The target is nitrate reductase from Thermoprotei.

Target sequence: MSHWETLKLIATLLDYPSENTLSMLKDNTIDYYITSEIREFLDGVKDVDLYGLQELYVNTFELTNDVGLYMAHAVYRDENKRSKLMLKLLTLYERYGLERDKRELPDYIPTVLVFLSTYHEIIPKTTLRELLSLLHRASVIIKSRISTNNPYMHIINALVELTGSLVEQLNYTNHNDIAAQK

Starting binder: RRRAIEAAAELLVRVVERRAARPPDSDESFLLSDDDEDEDEIELLRILAGFTREEQVELFSLFYRLTR

Backbone model:
């Protein structure tokens, strides 16, 4: 499973749990051993029904209120900077044709992850790197706000690791491989 | 109040569609750049900064309906 396919899996696992989410968790025909953190999450919630998982989600991301899964809110305190980032995200979604199934603010992290996983090959490399860097910063901040014994910490850890690795790979490719190949 | 959100949504559609129609440039910083934008974009950012989070949610929901 590629890093980009893993981002899409994380997007599903960080979104509000649905019947599809629970079906994925209970159907062991899909190979989930991409990272030890995703395996730890799956093990931690394997016996939880849909209502239980939805309750955990709300308690983790909605009732604590300061954290939330919103990238611009996480990385910026300045309302003007938050608004600029949200406008730029919406512009990207319109430019590339992202289908938005939810009425969420543009910086909702699962939406950003779906966008990245779907369009990473055609987005300009500088934009891709910037988006991954912002997402990495947001994930680190969100990690600091979640209890270490919460199962969702495992998914946040996976996000931190994966976005950090992708940023590093793009920086290396930009400096060396692009110049050599083009 | 409701009219202000509706006016902002029409401006948002105009700004987003104009920006989205530009050809991409692989060397262009987009997300982190401090663009000198036109008067419509400057006005929109000022309006957004004055909205509460609830008003922003309503605005972006209306944008979704207008661009269906």
């Amino acid at each position: 499973m590629s890093h980009w396919e893993t981002l899409k899996l994380i997007a599903t696992l960080l979104d509000y749990p649905s019947e599809n989410t629970l079906s994925m968790l209970k159907d062991n025909t899909i190979d989930y051993y991409i990272t030890s953190e995703i395996r730890e999450f799956l093990d931690g919630v394997k016996d939880v029904d849909l209502y239980g998982l939805q309750e955990l989600y709300v308690n983790t991301f909605e009732l604590t209120n300061d954290v939330g899964l919103y990238m611009a809110h996480a990385v910026y305190r300045d309302e003007n900077k938050r608004s600029k980032l949200m406008l730029k995200l919406l512009t990207l979604y319109e430019r590339y044709g992202l289908e938005r199934d939810k009425r969420e603010l543009p910086d909702y992290i699962p939406t950003v992850l779906v966008f990245l996983s779907t369009y990473h090959e055609i987005i300009p490399k500088t934009t891709l790197r910037e988006l991954l860097s912002l997402l990495h910063r947001a994930s680190v901040i969100i990690k600091s706000r979640i209890s270490t014994n919460n199962p969702y910490m495992h998914i946040i850890n996976a996000l931190v690791e994966l976005t950090g690795s992708l940023v590093e790979q793009l920086n290396y490719t930009n400096h060396n491989d692009i110049a050599a190949q083009k | 109040r409701r009219r202000a959100i509706e006016a902002a949504a029409e401006l948002l559609v105009r700004v987003v569609e104009r920006r989205a129609a530009r050809p991409p440039d692989s060397d262009e910083s987009f997300l982190l750049s401090d663009d000198d934008e036109d008067e419509d974009e400057i006005e929109l950012l000022r309006i957004l900064a004055g909205f509460t989070r609830e008003e922003q949610v309503e605005l972006f929901s209306l944008f979704y309906r207008l661009t269906r």

All structures and effects described here are model predictions, untested by experiment.

The first step makes Leu48Phe and Ala49Leu in the binder's second helix, where Leu48 rests against target Ser83 and Ala49 grazes target Glu79. The pair is predicted to weaken binding, so the starting design remains the running best. Phe48 keeps the same partner and Leu49 reaches Glu79, but binder Leu44 leaves target Leu87. Extra hydrophobic bulk probably gains little against these polar residues.

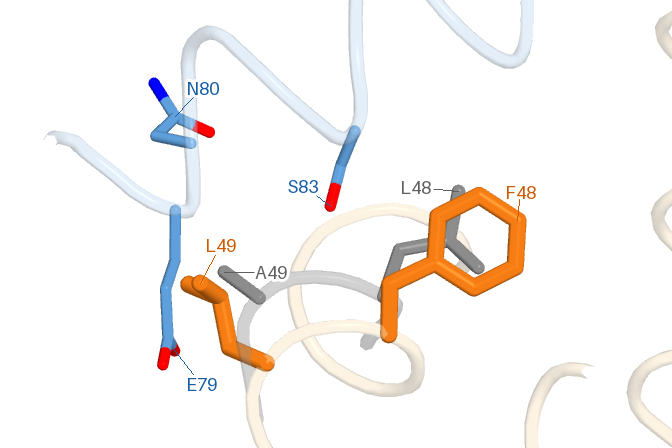
Leu48Phe and Ala49Leu near target Glu79, Asn80 and Ser83, with old side chains gray, new ones orange and target residues blue. In every panel, a dashed line is a polar contact in that particular model; the description keeps to bonds found in a majority of the models.

Next come Val16Lys and Arg53Ile. Val16, in the first helix, touches target Leu90 and Glu94; Arg53, in the third, touches target Leu105. This variant is predicted to bind far worse. Lys16 retains only Glu94, and Ile53 hardly reaches the target. Uncovering the two target leucines may explain the loss.

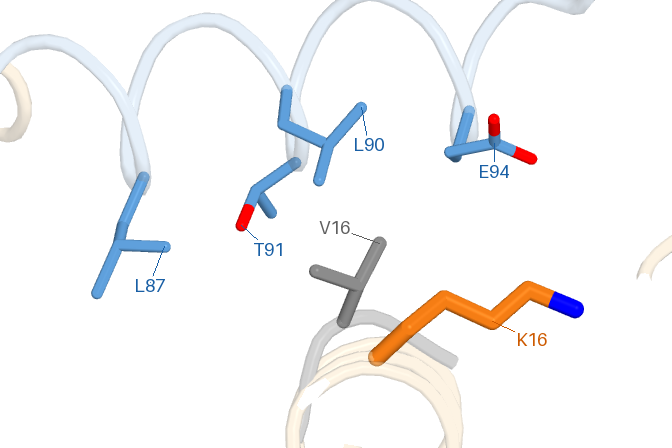
Val16Lys beside target Leu87, Leu90, Thr91 and Glu94.

Arg19Tyr replaces a first-helix residue that has a backbone hydrogen bond with target Arg95, while Arg68Tyr alters the binder's free end. The pair outperforms in silico and becomes the running best. Tyr19 lies against target Lys88 and Thr91, plausibly giving their helix a broad ring to lean on. Tyr68 finds no lasting partner, though neither mutation is tested alone.

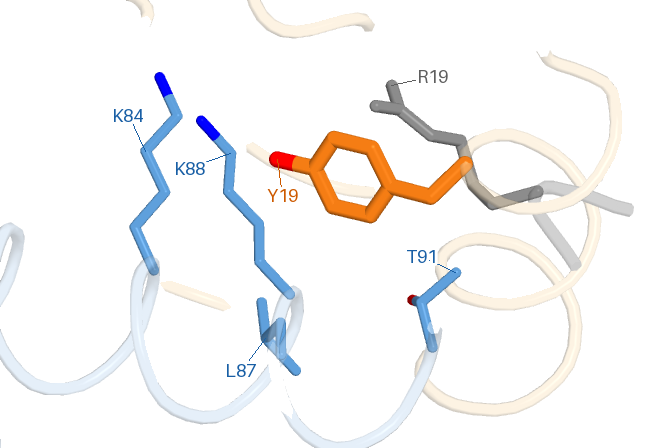
Arg19Tyr with target Lys84, Leu87, Lys88 and Thr91.

The fourth step combines Pro23Thr, Gln56His and Phe60Leu. Pro23 and Gln56 only skim the target, whereas Phe60, in the third helix, meets target Met86, Leu87, Leu90, Leu105 and Pro106. The combination is predicted to be very harmful. Thr23 is unengaged, His56 touches Leu105, and Leu60 keeps only Leu105 and Pro106. Leucine seems too small to span this hydrophobic patch.

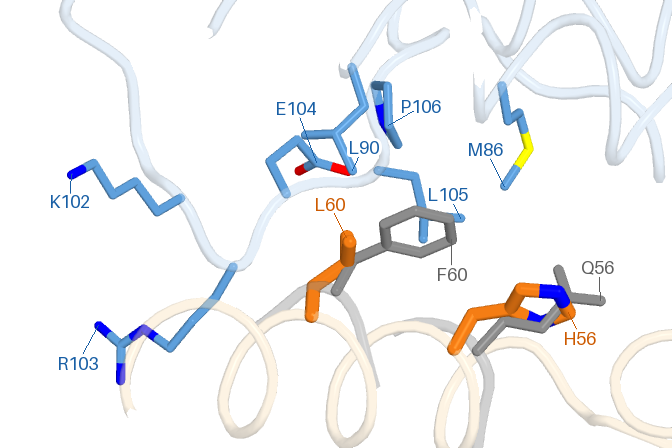
Phe60Leu and Gln56His near target Met86, Leu90, Leu105 and Pro106.

Leu45Thr and Leu48Asn replace two residues lying on target Ser83, and Tyr64Glu replaces one that brushes target Arg100. Predicted binding is much weaker. Thr45 and Asn48 form hydrogen bonds with Ser83, and Glu64 meets target Lys102. Such polar contacts may not repay the cost of stripping water from the new side chains.

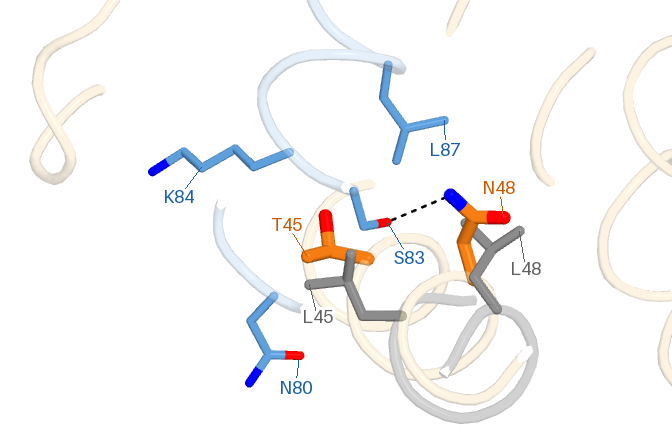
Leu45Thr and Leu48Asn beside target Asn80, Ser83, Lys84 and Leu87.

Arg53Phe and Phe60Met follow. Here Arg53 touches target Tyr70 and Leu105, and Phe60 covers the hydrophobic patch. The variant underperforms in silico. Phe53 preserves the arginine's partners, but Met60 misses target Met86 and Leu87, suggesting that a flexible chain fills the site less well than the phenyl ring.

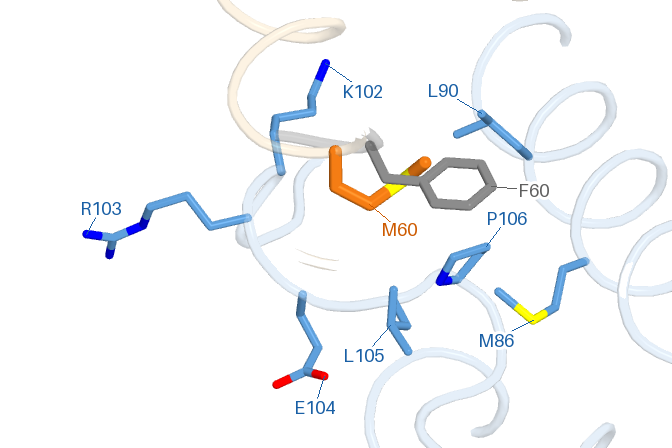
Phe60Met among target Met86, Leu90, Leu105 and Pro106.

The seventh step makes Pro23Phe, Leu31Ile and Tyr64His. In the binder's long loop, Pro23 grazes target Arg95, while Leu31 touches target Lys88, Leu92, Thr127, Glu130 and Leu131. Tyr64 brushes target Arg100. Together the mutations are predicted to strengthen binding, and all three join the running best. Phe23 reaches target Leu92, Arg95 and Pro124, and His64 meets target Lys102. Ile31 rests on Glu130 and Leu131, with backbone hydrogen bonds to Lys88 and Glu130. A better anchored loop is a likely reason, although the credit cannot be divided.

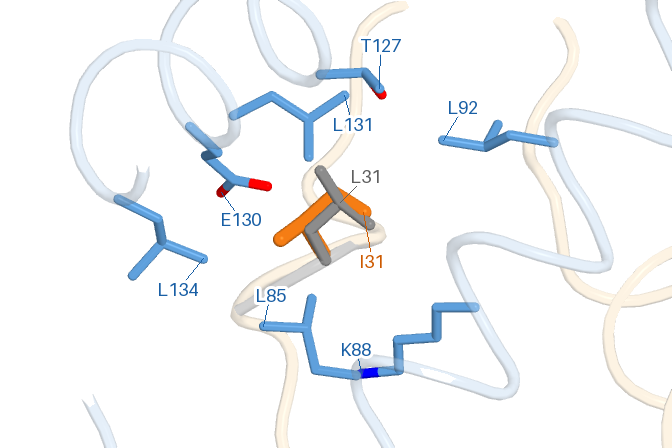
Leu31Ile with target Lys88, Leu92, Glu130 and Leu131.

Val16Leu and Ala20Arg alter the first helix, where Val16 touches target Leu90 and Thr91, and Ala20 only approaches Thr91. The pair is predicted to be harmless but brings no gain and is not kept. Leu16 meets target Leu87 and Leu90, and Arg20 forms a salt bridge with target Glu94. These gains may be offset as binder Leu12 leaves Leu90 and binder Phe60 leaves Leu87.

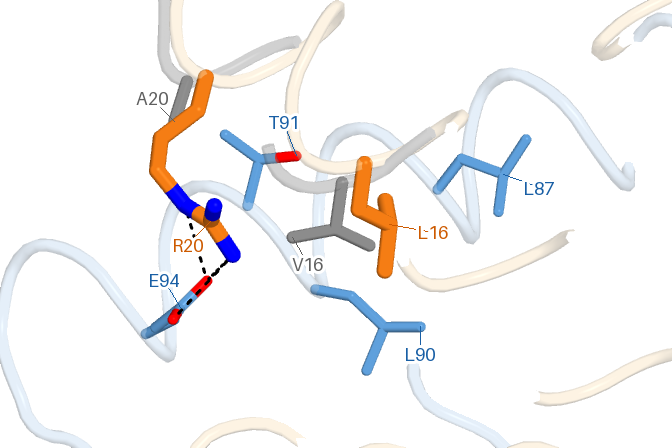
Val16Leu and Ala20Arg beside target Leu87, Leu90, Thr91 and Glu94.

Val16Leu returns with Ala4Glu and Arg53Asp. Ala4 has no regular partner, Val16 touches target Leu90 and Thr91, and Arg53 lies on target Tyr70 and Leu105. This design is predicted to bind far worse. It cannot be placed reliably on the target, so contacts offer no explanation. Since Leu16 is tolerated alongside Arg20, suspicion falls on the new acids, particularly the short Asp53.

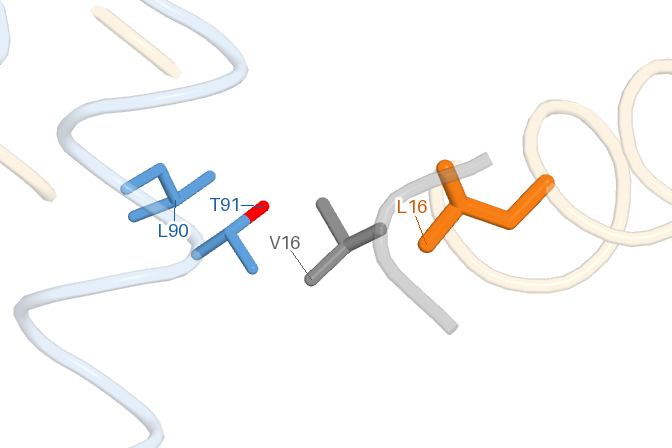
Val16Leu near target Leu90 and Thr91, with the variant superimposed on the earlier design's pose.

Ile31Gln changes the loop residue resting on target Glu130 and Leu131, and Ser61Ala trims one touching target Lys102. The pair underperforms badly in silico. Gln31 keeps only a backbone hydrogen bond with target Lys88, Ala61 makes little contact, and binder Asp27 loses bonds with target Lys125 and Thr126. A polar amide probably anchors the loop poorly beside Leu131.

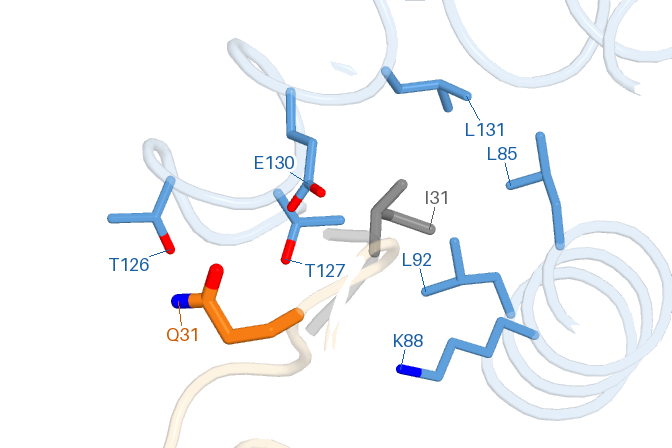
Ile31Gln among target Lys88, Thr126, Glu130 and Leu131.

The next step brings Tyr19Phe, Glu54Ala and Gln56Phe. Tyr19 now covers target Leu87, Lys88 and Thr91, Glu54 is unengaged, and Gln56 skims target Glu79, Met86 and Leu105. The set is predicted to weaken binding greatly. Phe19 keeps the tyrosine's partners and Phe56 meets Met86, while binder Phe60 loses target Leu87 and Arg100. The added ring might disturb Phe60, or the missing hydroxyl might matter; the contacts do not readily explain so large a drop.

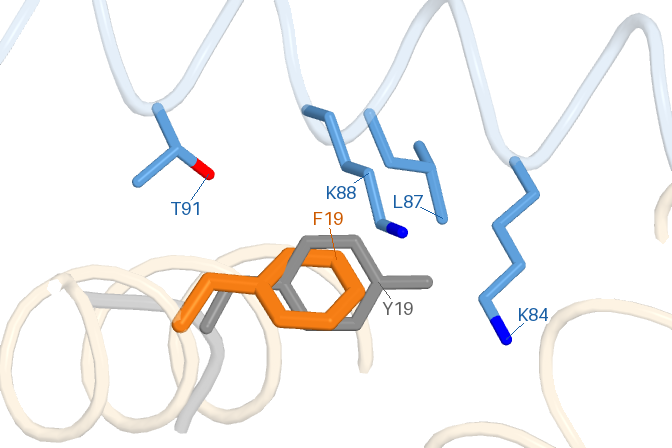
Tyr19Phe beside target Lys84, Leu87, Lys88 and Thr91.

Ile31Arg revisits the site on target Glu130 and Leu131, accompanied by Tyr68Trp at the free end. Predicted binding falls sharply. Arg31 gains a salt bridge with Glu130 but abandons Leu131, binder Phe23 leaves target Pro124, and Trp68 stays unengaged. Charge pairing apparently cannot replace the loop's hydrophobic fit.

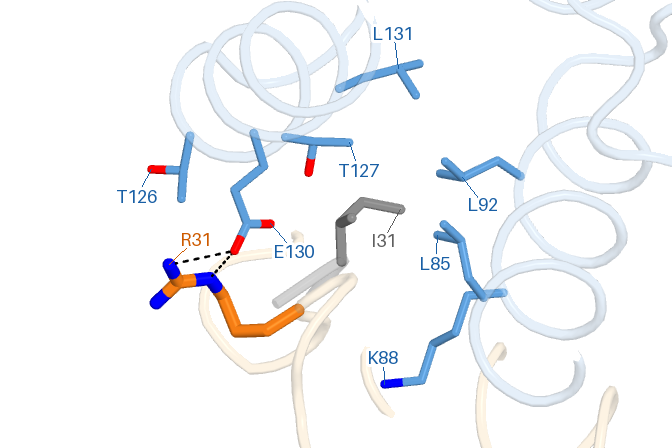
Ile31Arg with target Lys88, Thr126, Glu130 and Leu131.

Glu28Asp, Ala49Ile and Phe60Tyr come together. Glu28 brushes target Thr126 and Thr127, Ala49 grazes target Glu79, and Phe60 occupies the hydrophobic patch. The mutations are predicted to be harmful. Asp28 remains peripheral and Ile49 reaches Glu79. Tyr60 retains most of the patch but loses target Leu87 and a backbone hydrogen bond with target Arg100, perhaps because its hydroxyl shifts the ring.

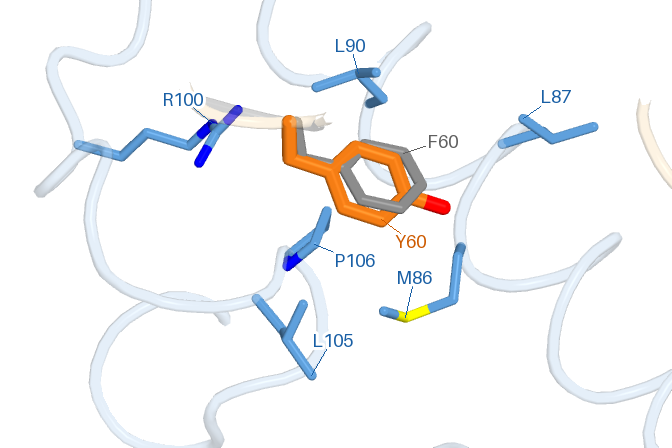
Phe60Tyr among target Met86, Leu87, Leu90, Arg100 and Leu105.

Tyr19Asp and Ile31Ala shorten two side chains, the first lying on target Leu87, Lys88 and Thr91, the second on target Glu130 and Leu131. The result is predicted to bind much worse. Only backbone hydrogen bonds remain at these positions, Asp19 with target Arg95 and Ala31 with Glu130. Binder Phe23 also leaves target Leu92 and Pro124, so lost nonpolar burial is the likely cause.

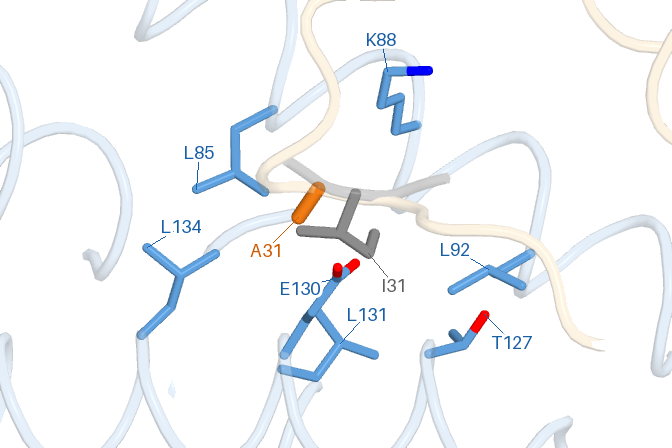
Ile31Ala near target Lys88, Leu92, Glu130 and Leu131.

Leu12Asp and Phe60Glu replace two residues that share target Leu90, with Phe60 also covering the surrounding patch. They are predicted to be very harmful, and no dependable binding arrangement emerges. Burying carboxylates against leucine and methionine is costly, which plausibly explains the result.

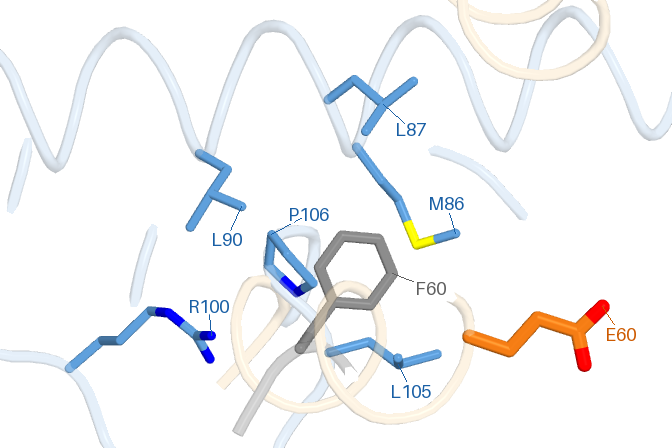
Phe60Glu near target Met86, Leu90 and Leu105, with the variant superimposed on the earlier design's pose.

Ser29Leu and Leu32Ile alter the loop, where Ser29 hydrogen bonds to target Glu130 and Leu32 touches target Glu130 and Leu134. In silico, the pair underperforms by a wide margin. Leu29 turns to target Lys88 and Leu92, Ile32 scarcely reaches the target, and binder Asp27 loses hydrogen bonds with target Lys125 and Thr126. The loop appears to settle into a less favorable position.

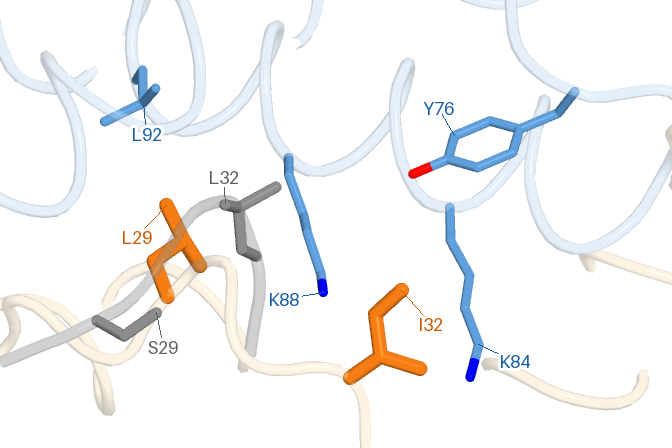
Ser29Leu and Leu32Ile near target Lys84, Lys88 and Leu92, with the old binder superimposed on the new pose.

Another step makes Leu44Phe, Leu48Tyr and Arg53Lys. Leu44 touches target Leu87, Leu48 skims target Glu79 and Ser83, and Arg53 lies on target Tyr70 and Leu105. The variant is predicted to bind worse. The new residues keep similar partners, and Lys53 adds a hydrogen bond to Tyr70. However, binder Leu45 and Phe60 lose contacts, hinting that the larger rings displace their neighbors.

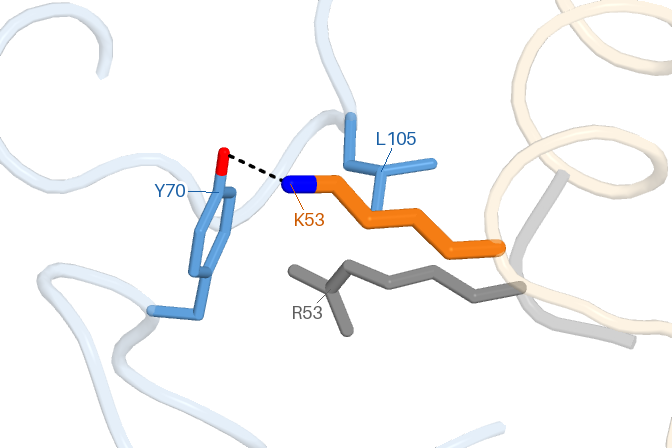
Arg53Lys beside target Tyr70 and Leu105.

Ile31Asn, Val57Ala and Phe60Trp affect both the loop and the third helix. Ile31 rests on target Glu130 and Leu131, Val57 on target Arg103 and Leu105, and Phe60 on the hydrophobic patch. The combination is predicted to weaken binding severely. Its placement is too uncertain to read contacts, but a polar loop residue, a shortened side chain and an oversized ring could each contribute.

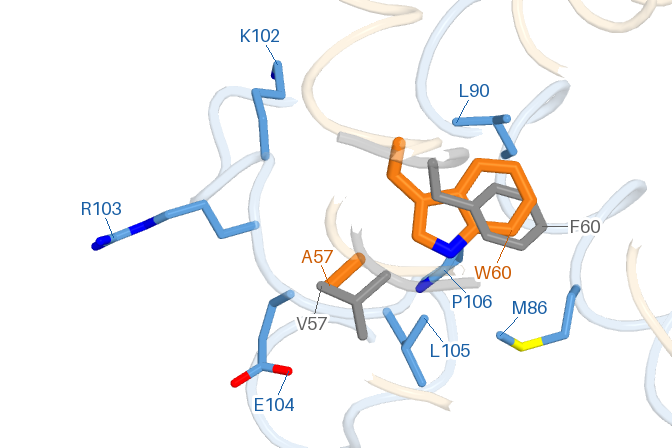
Phe60Trp and Val57Ala near target Met86, Leu90, Arg103 and Leu105.

The best design overall comes from the seventh step. It carries Arg19Tyr, Pro23Phe, Leu31Ile, Tyr64His and Arg68Tyr, has a confidently modelled interface, and is predicted to bind better than the start.

Final binder: RRRAIEAAAELLVRVVERYAARFPDSDESFILSDDDEDEDEIELLRILAGFTREEQVELFSLFHRLTY

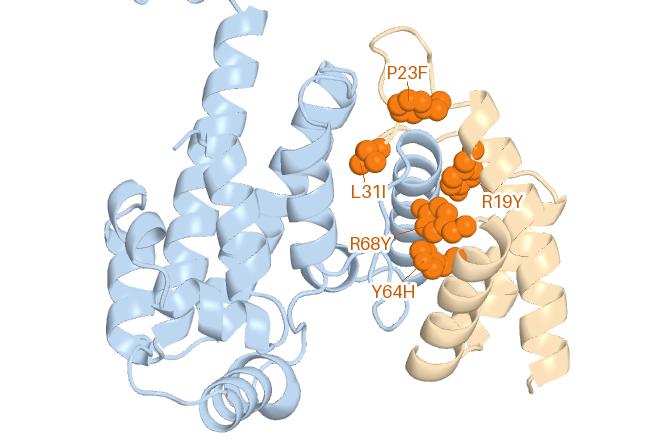
The final complex, with the target pale blue, the binder pale orange and side chains that differ from the start as orange spheres.

The predictions favor a binder that covers the target's nonpolar surface with closely fitting side chains, though every step changes several residues, so individual preferences remain inferences. Phenylalanine suits binder position 60, spanning target Met86, Leu87, Leu90, Leu105 and Pro106, with aliphatic residues at 12 and 16 supporting it on Leu90. Tyrosine at 19 lies along the same target helix, and arginine at 53 covers target Tyr70 and Leu105.

In the binder's loop, the predictions favor an aromatic ring at 23, isoleucine at 31 against target Leu131, and leucine at 32 against target Leu134, while Asp27 and Ser29 supply hydrogen bonds. They disfavor polar or tiny residues at 31, charges at 12, 16, 19 and 60, and aromatic or polar replacements for the second helix's interface leucines. In these models, an added salt bridge or hydrogen bond seldom makes up for disturbed hydrophobic packing.